The target is the insertion element IS150 protein InsJ-like helix-turn-helix domain-containing protein from an unclassified Paenibacillus.

Target sequence, possibly a single domain: MSKGRRSTNHQERIDIALYCLAHDHDYRKTAEQYQVSYHQVYQWVKKYKEHGPDALQDGRGRKKQKKS

Starting nanobody, numbered sequentially along the chain: QVQLVESGGGSVQAGGSLRLSCVASGDTSSTYEFGWFRQAPGKEREGVAALNKRINVAYYADSVKGRFTVSLDNAKNTVYLQMNSLKPEDTALYYCAAGRSPGGLELRPSNFDYWGQGTQVTVSA

Co-folded model of the target and the binder:
Amino acid sequence: MSKGRRSTNHQERIDIALYCLAHDHDYRKTAEQYQVSYHQVYQWVKKYKEHGPDALQDGRGRKKQKKS
Amino acid sequence: QVQLVESGGGSVQAGGSLRLSCVASGDTSSTYEFGWFRQAPGKEREGVAALNKRINVAYYADSVKGRFTVSLDNAKNTVYLQMNSLKPEDTALYYCAAGRSPGGLELRPSNFDYWGQGTQVTVSA
Repeated sequence: MSKGRRSTNHQERIDIALYCLAHDHDYRKTAEQYQVSYHQVYQWVKKYKEHGPDALQDGRGRKKQKKS
Repeated sequence: QVQLVESGGGSVQAGGSLRLSCVASGDTSSTYEFGWFRQAPGKEREGVAALNKRINVAYYADSVKGRFTVSLDNAKNTVYLQMNSLKPEDTALYYCAAGRSPGGLELRPSNFDYWGQGTQVTVSA
């Protein structure tokens, strides 16, 4: 299997964040385990800790614009 | 709809071991966490251990760490609680629980949606 970036869903992002937290914030190990980037894991863990699991929802269906 | 049936409770002397089992049936595909809780008479129900089955991560109350181990046999939808070095204060009715959402590595009863009837564990001095 190639080691390319892949799509993830909301539940999978929660799983990844919890895995990382449970393994002493090992972002590298988590990224390897789930075949995602270090940066993605870092950001998902940060969002989870600051805002809870709902912050990891995928907005790809419709992106909300904040500009007027 | 998930049904949980505990077994394996009993009486043991302090220092002994017991293994609890919890068979899950019904629509278990939506279940992400299994947990064990306990309640002694006149006390609040407290968390003991839980397992997030999606990521295979177990977590424990401080009072049981190093003595208790939670595990899952996915093929049988059966959750186990291995209890070693039992103490009289472990005496309680032990409940199996299942949750449809991750508990965030916290043992809160409100994180669990389905509950078994409980199995009694009695540890004599």

All structures and effects on binding are a prediction model's presumably reasonable guesses, not measurements.

## Candidate 1

Q: In the binder's CDR3, G104 grazes target L18 and Y48, and L105 rests on target L21 and A22. What do G104->A and L105->I do?

A: The predicted effect is strongly negative, and the starting design remains the incumbent. No reliable pose emerges. An added methyl and a branch nearer the backbone may crowd the loop.

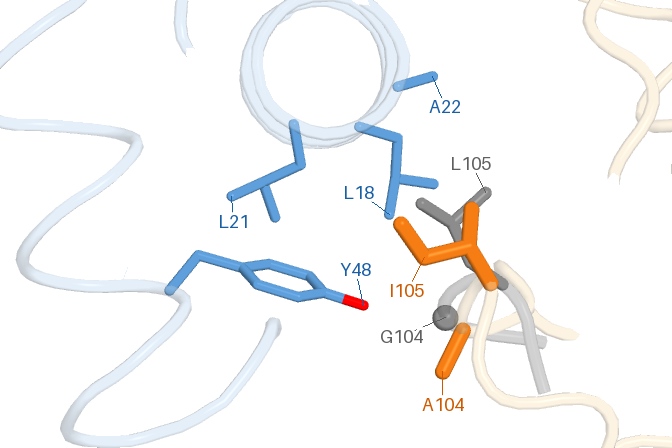
Binder L105->I and G104->A near target L18, L21, A22 and Y48, with old side chains gray, new ones orange and target residues blue. The close-ups each come from a single predicted structure, whose polar contacts are dashed; the description keeps to bonds found in a majority of the models.

## Candidate 2

Q: In CDR2, R54 lies against target Q11 and forms a salt bridge with D15, while I55 contacts target D15, L18 and Y19. How do R54->P and I55->R fare?

A: They are expected to reduce affinity sharply, with no dependable pose. Proline cannot form the salt bridge, and moving the charge along probably sacrifices hydrophobic packing too.

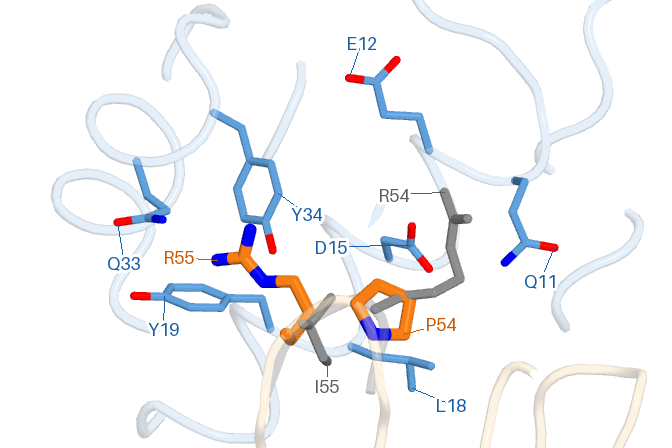
I55->R and R54->P near target D15, L18 and Y19, overlaid on the earlier pose.

## Candidate 3

Q: Binder V57 sits on target A22, and P102 on target I14. What if V57->R and P102->Q join G104->A and L105->I?

A: The predicted effect is again very negative. The placement is uncertain, perhaps because long polar side chains now face nonpolar residues, though the repeated pair could suffice.

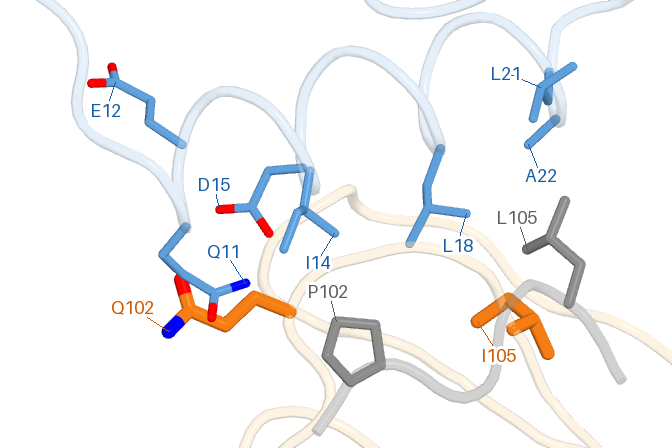
L105->I and P102->Q near target I14, L21 and A22, overlaid on the earlier pose.

## Candidate 4

Q: Binder Y32, in CDR1, meets target Q11, and N52 brushes target L18. What follows from Y32->I, N52->H, R54->Y and P102->S, which also alter the contacts with target D15 and I14?

A: Expected affinity drops steeply, and the model settles on no pose. Losing the charge opposite target D15 is one plausible cause.

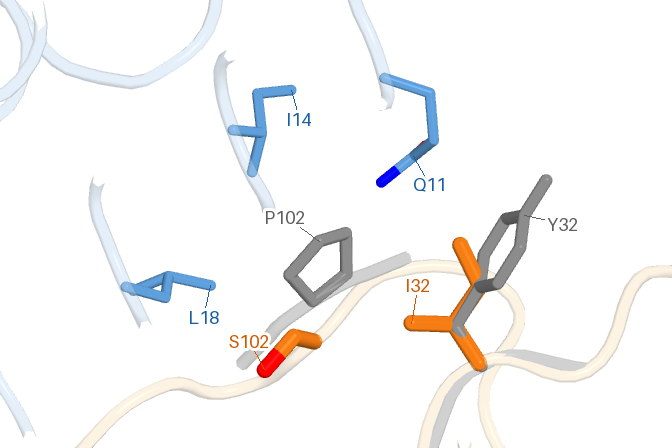
P102->S and Y32->I near target Q11, I14 and L18, overlaid on the earlier pose.

## Candidate 5

Q: Binder I55 covers target D15, L18 and Y19, and P102 touches target I14. What about I55->R with P102->N?

A: A large negative effect is predicted, without a trustworthy pose. R54 is still present, so its charge apparently cannot compensate when these nonpolar neighbours turn polar.

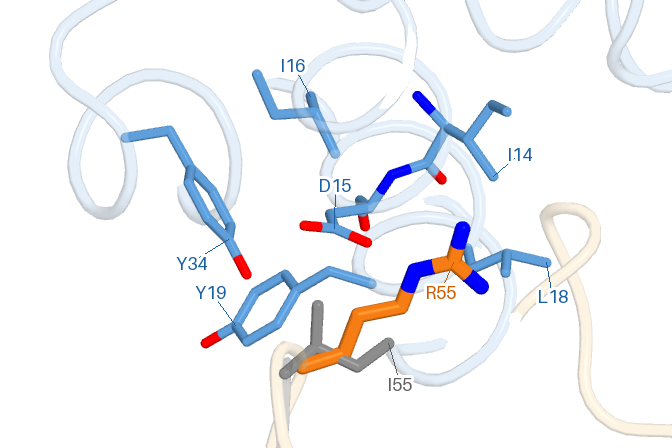
I55->R near target D15, L18 and Y19, overlaid on the earlier pose.

## Candidate 6

Q: Binder Y32 contacts target Q11, P102 target I14, G104 (faintly) target L18 and Y48, and L105 target L21 and A22. What comes of Y32->H, P102->I, G104->R and L105->M?

A: The set is expected to enhance affinity, and it becomes the incumbent. The pose shifts: R104 lies on target P53, M105 lies on target L18, and the backbone of G103 hydrogen-bonds to target Y48. I102 only skims target P53, and H32 has no lasting contact. The long, flexible side chains may let CDR3 settle differently, but no single substitution can be credited.

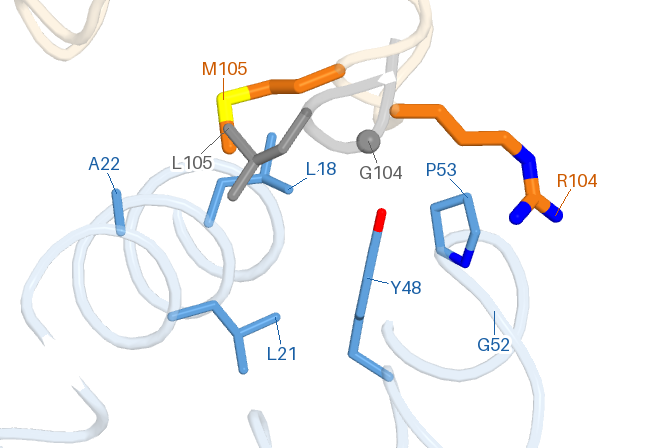
L105->M and G104->R near target L18, Y48 and P53.

## Candidate 7

Q: Binder N52, R54 and I55 face the target helix bearing D15 and L18, and G103 bonds to target Y48. How do N52->L, R54->A, I55->V and G103->L compare with the new incumbent?

A: Their predicted effect is heavily negative. No convincing pose is found. Shortening residues 54 and 55 removes the salt bridge and probably thins the packing.

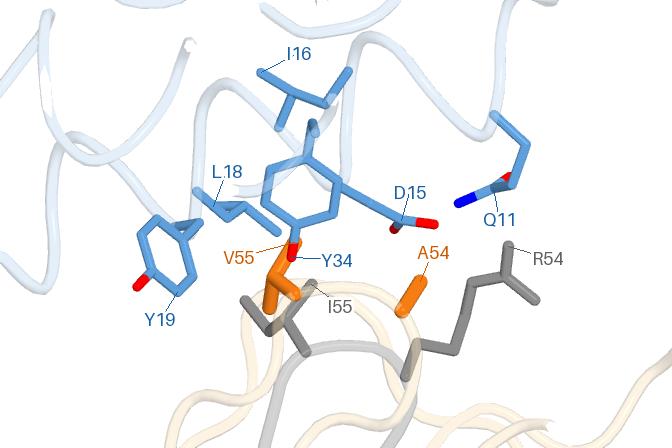
I55->V and R54->A near target Q11, D15, L18 and Y19.

## Candidate 8

Q: Binder S101 lightly touches target Q11, R54 and I55 meet target D15, and G103 bonds to target Y48. What happens with R54->D, I55->G, S101->H and G103->D?

A: Affinity is expected to fall greatly, and the binding mode is unresolved. Aspartate at 54 would likely repel target D15, while glycine at 55 offers no side chain to pack.

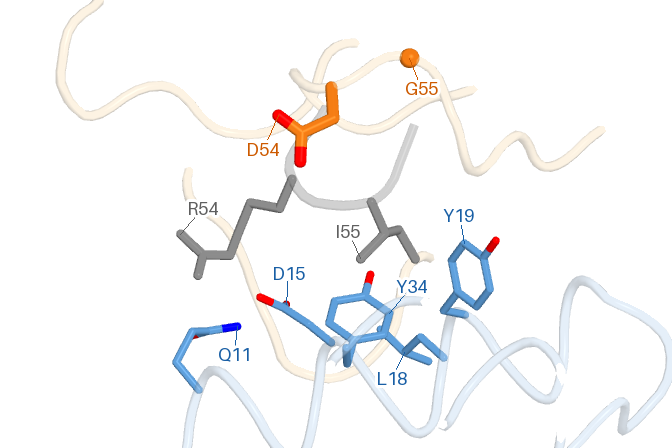
R54->D and I55->G near target D15, L18 and Y19, overlaid on the earlier pose.

## Candidate 9

Q: Binder I55 rests on target D15, L18 and Y19, while I102 skims target P53. What do I55->M and I102->T bring?

A: The prediction is strongly negative, with no firm pose. Since I102 contributes little contact, suspicion falls on position 55, where isoleucine's branched shape may matter beyond its hydrophobicity.

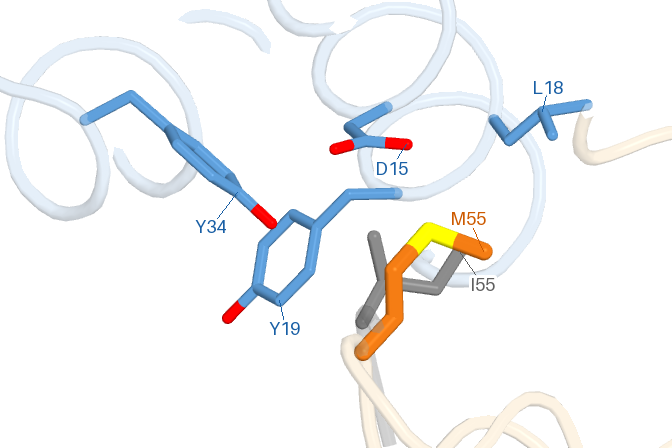
I55->M near target D15, L18 and Y19, overlaid on the earlier pose.

## Candidate 10

Q: Binder S101 grazes target Q11, G103 bonds to target Y48, and I102 and R104 lie by target P53. What results from S101->E, I102->P, G103->S and R104->L?

A: They are expected to reduce affinity substantially. E101 still grazes target Q11, P102 makes no steady contact, and L104 leans on target Y48, which S103 only brushes. Losing the hydrogen bond and the target P53 contact may explain the decline.

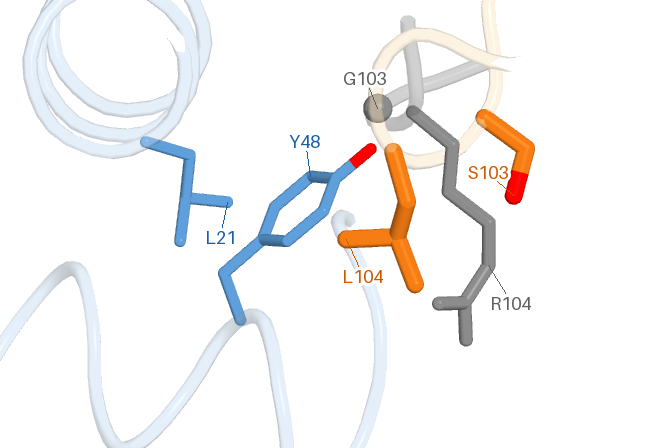
R104->L and G103->S near target L21 and Y48, with the old binder overlaid on the new pose.

## Candidate 11

Q: Binder R54 pairs with target D15, while S101, G103 and R104 meet target Q11, Y48 and P53 respectively. How do R54->S, S101->N, G103->D and R104->E perform?

A: Their predicted effect is severely negative, leaving the pose in doubt. Removing arginines and adding acids probably suits the surface around target D15 poorly.

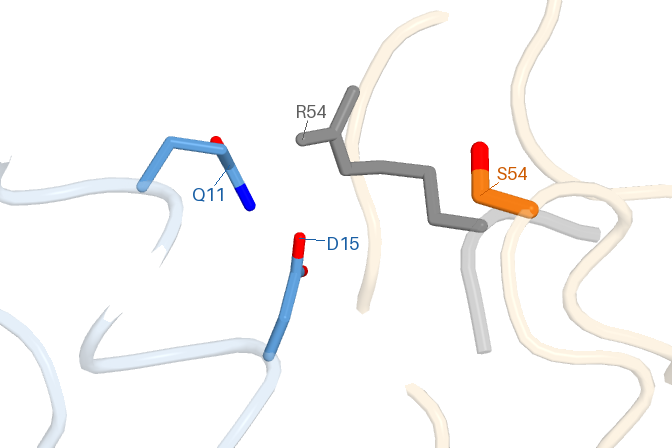
R54->S near target Q11 and D15, overlaid on the earlier pose.

## Candidate 12

Q: Binder T31 has no regular contact, whereas G103, R104 and M105 engage target Y48, P53 and L18 respectively. What about T31->V, G103->S, R104->L and M105->G?

A: The predicted effect is negative. V31 and G105 make no steady contact, S103 grazes target L18 and Y48, and L104 moves onto target L21 and A22. I102 takes over both the backbone hydrogen bond to target Y48 and the packing on P53, which may limit the loss.

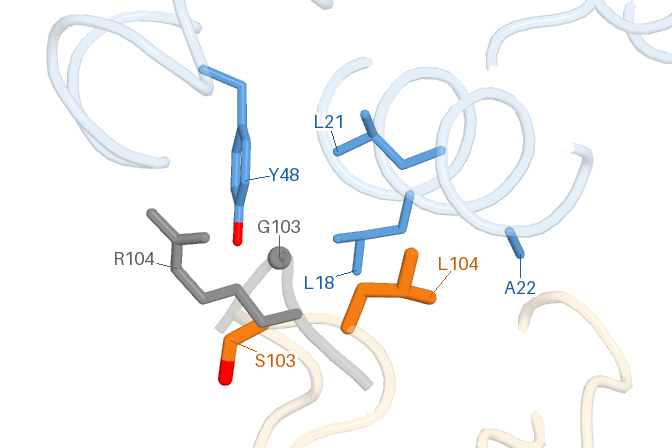
R104->L and G103->S near target L18, L21, A22 and Y48, with the old binder overlaid on the new pose.

## Candidate 13

Q: Binder S101, G103, R104 and M105 touch target Q11, Y48, P53 and L18, in that order. Where do S101->Q, G103->S, R104->Y and M105->L lead?

A: They lead to much lower expected affinity. Q101 reaches target I14, and Y104 spreads over target L21, Y48 and K49, but S103 merely grazes target Y48 and L105 loses steady contact. The new packing apparently cannot replace the hydrogen bond and the contacts with target P53 and L18.

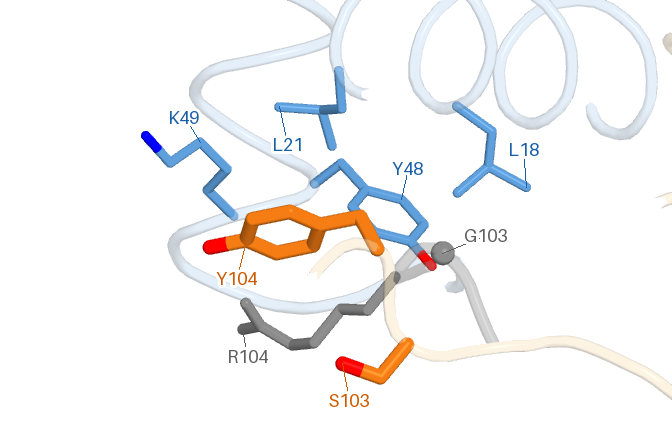
R104->Y and G103->S near target L21, Y48 and K49, with the old binder overlaid on the new pose.

## Candidate 14

Q: Binder N52, R54 and I55 line target D15 and L18, and R104 covers target P53. What is the effect of N52->D, R54->P, I55->Y and R104->Y?

A: It is predicted to be strongly negative, and no credible pose appears. The salt bridge is impossible, and proline beside a bulky ring may distort CDR2.

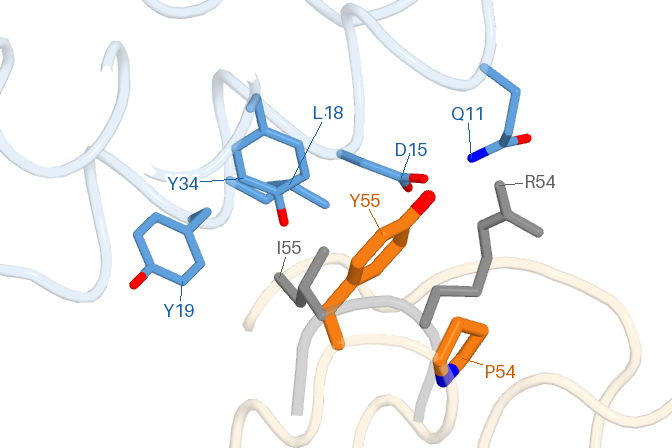
I55->Y and R54->P near target D15, L18 and Y19, overlaid on the earlier pose.

## Candidate 15

Q: Binder I102 skims target P53, and R104 rests on it. What if I102->P and R104->G restore the starting residues?

A: This is expected to reduce affinity considerably. P102 just touches target Q11, G104 just touches target L18 and Y48, and G103 loses its hydrogen bond. R104 may therefore help hold the loop in position for that bond.

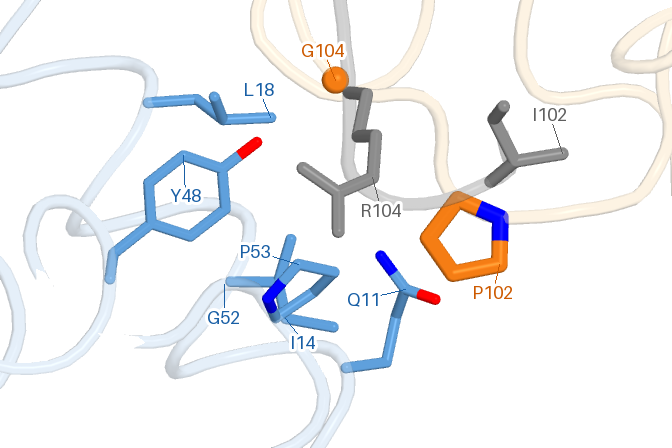
R104->G and I102->P near target Q11, L18, Y48 and P53.

## Candidate 16

Q: Binder N52 and I55 meet target L18, V57 meets target A22, and R104 meets target P53. How do N52->R, I55->L, V57->I and R104->P turn out?

A: A large loss of affinity is predicted, with no secure pose. The substitutions at 55 and 57 are conservative, so the bulk at 52 or the rigid proline at 104 could be responsible.

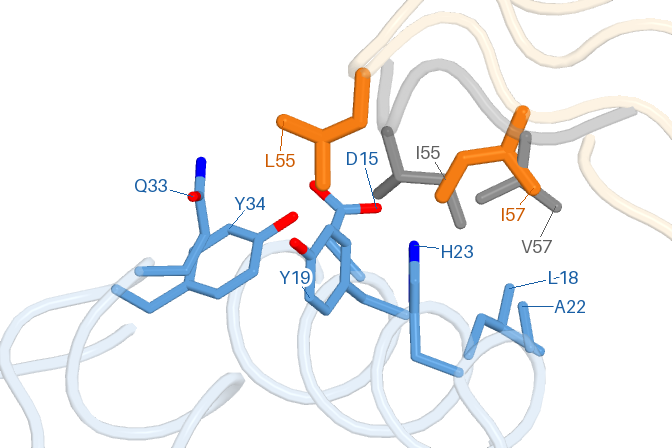
I55->L and V57->I near target L18, Y19 and A22, overlaid on the earlier pose.

## Candidate 17

Q: Binder I102 skims target P53, and G103 bonds through its backbone to target Y48. What do I102->P and G103->N do?

A: The predicted effect is positive, making this the incumbent. N103 keeps the backbone bond and adds packing on target I14 and P53. P102 brushes target Q11, I14 and L18, and M105 gains target A22. Asparagine, which tolerates some glycine-like backbone angles, may fill space while preserving the turn. Proline may stiffen the loop, but their shares cannot be separated.

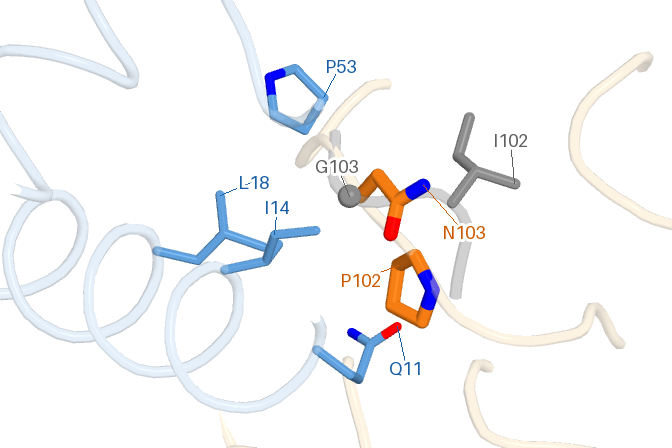
G103->N and I102->P near target Q11, I14, L18 and P53.

## Candidate 18

Q: Binder R54 and I55 flank target D15, N103 touches target I14, Y48 and P53, and R104 also rests on target P53. What follows from R54->S, I55->D, N103->F and R104->F?

A: Expected affinity plunges, and no pose is well supported. An acid beside target D15 and L18 is probably unfavorable, and the rings may crowd CDR3.

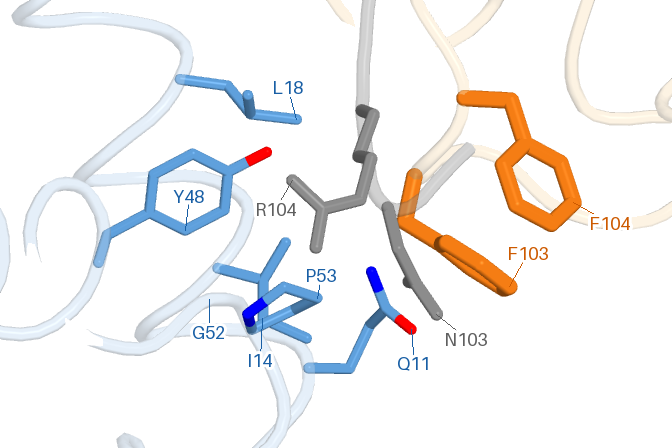
N103->F and R104->F near target I14, Y48 and P53, overlaid on the earlier pose.

## Candidate 19

Q: Binder R54 packs against target Q11 and D15 and forms the salt bridge, while P102 brushes target Q11, I14 and L18. How do R54->K and P102->L fare?

A: The predicted effect is strongly negative. K54 keeps the salt bridge but not the packing, and L102 has no steady contact. N103 gains a hydrogen bond to target Q11, yet I55 leaves target Y19 and M105 leaves target A22. Charge alone seems insufficient, although losing the proline could also loosen the fit.

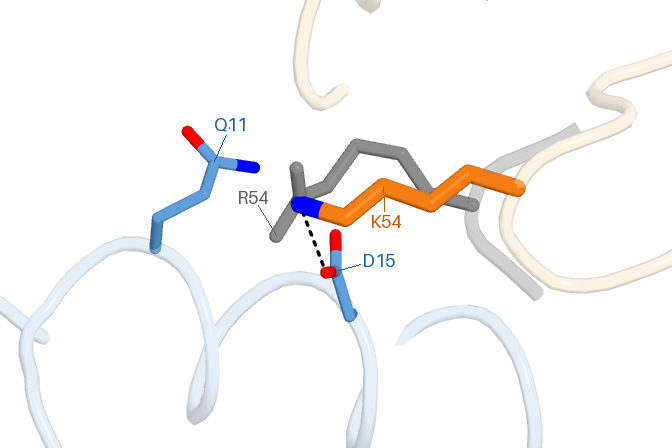
R54->K near target Q11 and D15.

## The final design

Candidate 17 is the best overall, carrying Y32->H, G103->N, G104->R and L105->M, with P102 restored. It is expected to enhance affinity greatly over the start, and its predicted interface is moderately confident.

Final sequence: QVQLVESGGGSVQAGGSLRLSCVASGDTSSTHEFGWFRQAPGKEREGVAALNKRINVAYYADSVKGRFTVSLDNAKNTVYLQMNSLKPEDTALYYCAAGRSPNRMELRPSNFDYWGQGTQVTVSA

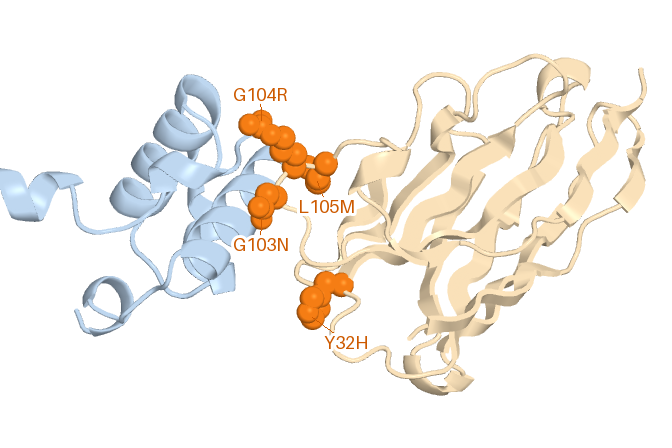
The final complex, with the target pale blue, the binder pale orange and side chains that differ from the start as orange spheres.

## What this target wants

In CDR2, the predictions favor arginine at 54, for both charge and packing at target D15 and Q11. They also favor branched, nonpolar I55 on target L18 and Y19, and compact V57 on target A22.

In CDR3, they favor N103, whose backbone bonds to target Y48 while the residue packs on I14 and P53. Beside it, long R104 covers target P53 and flexible M105 spans target L18 and A22. Proline at 102 is favored alongside N103 and R104.

The predictions disfavor acids near target D15, replacement of R54 or I55 even by similar residues, and CDR3 changes that give up the bond to target Y48 or the packing on P53. Because every candidate combines substitutions, these preferences are inferences from combinations.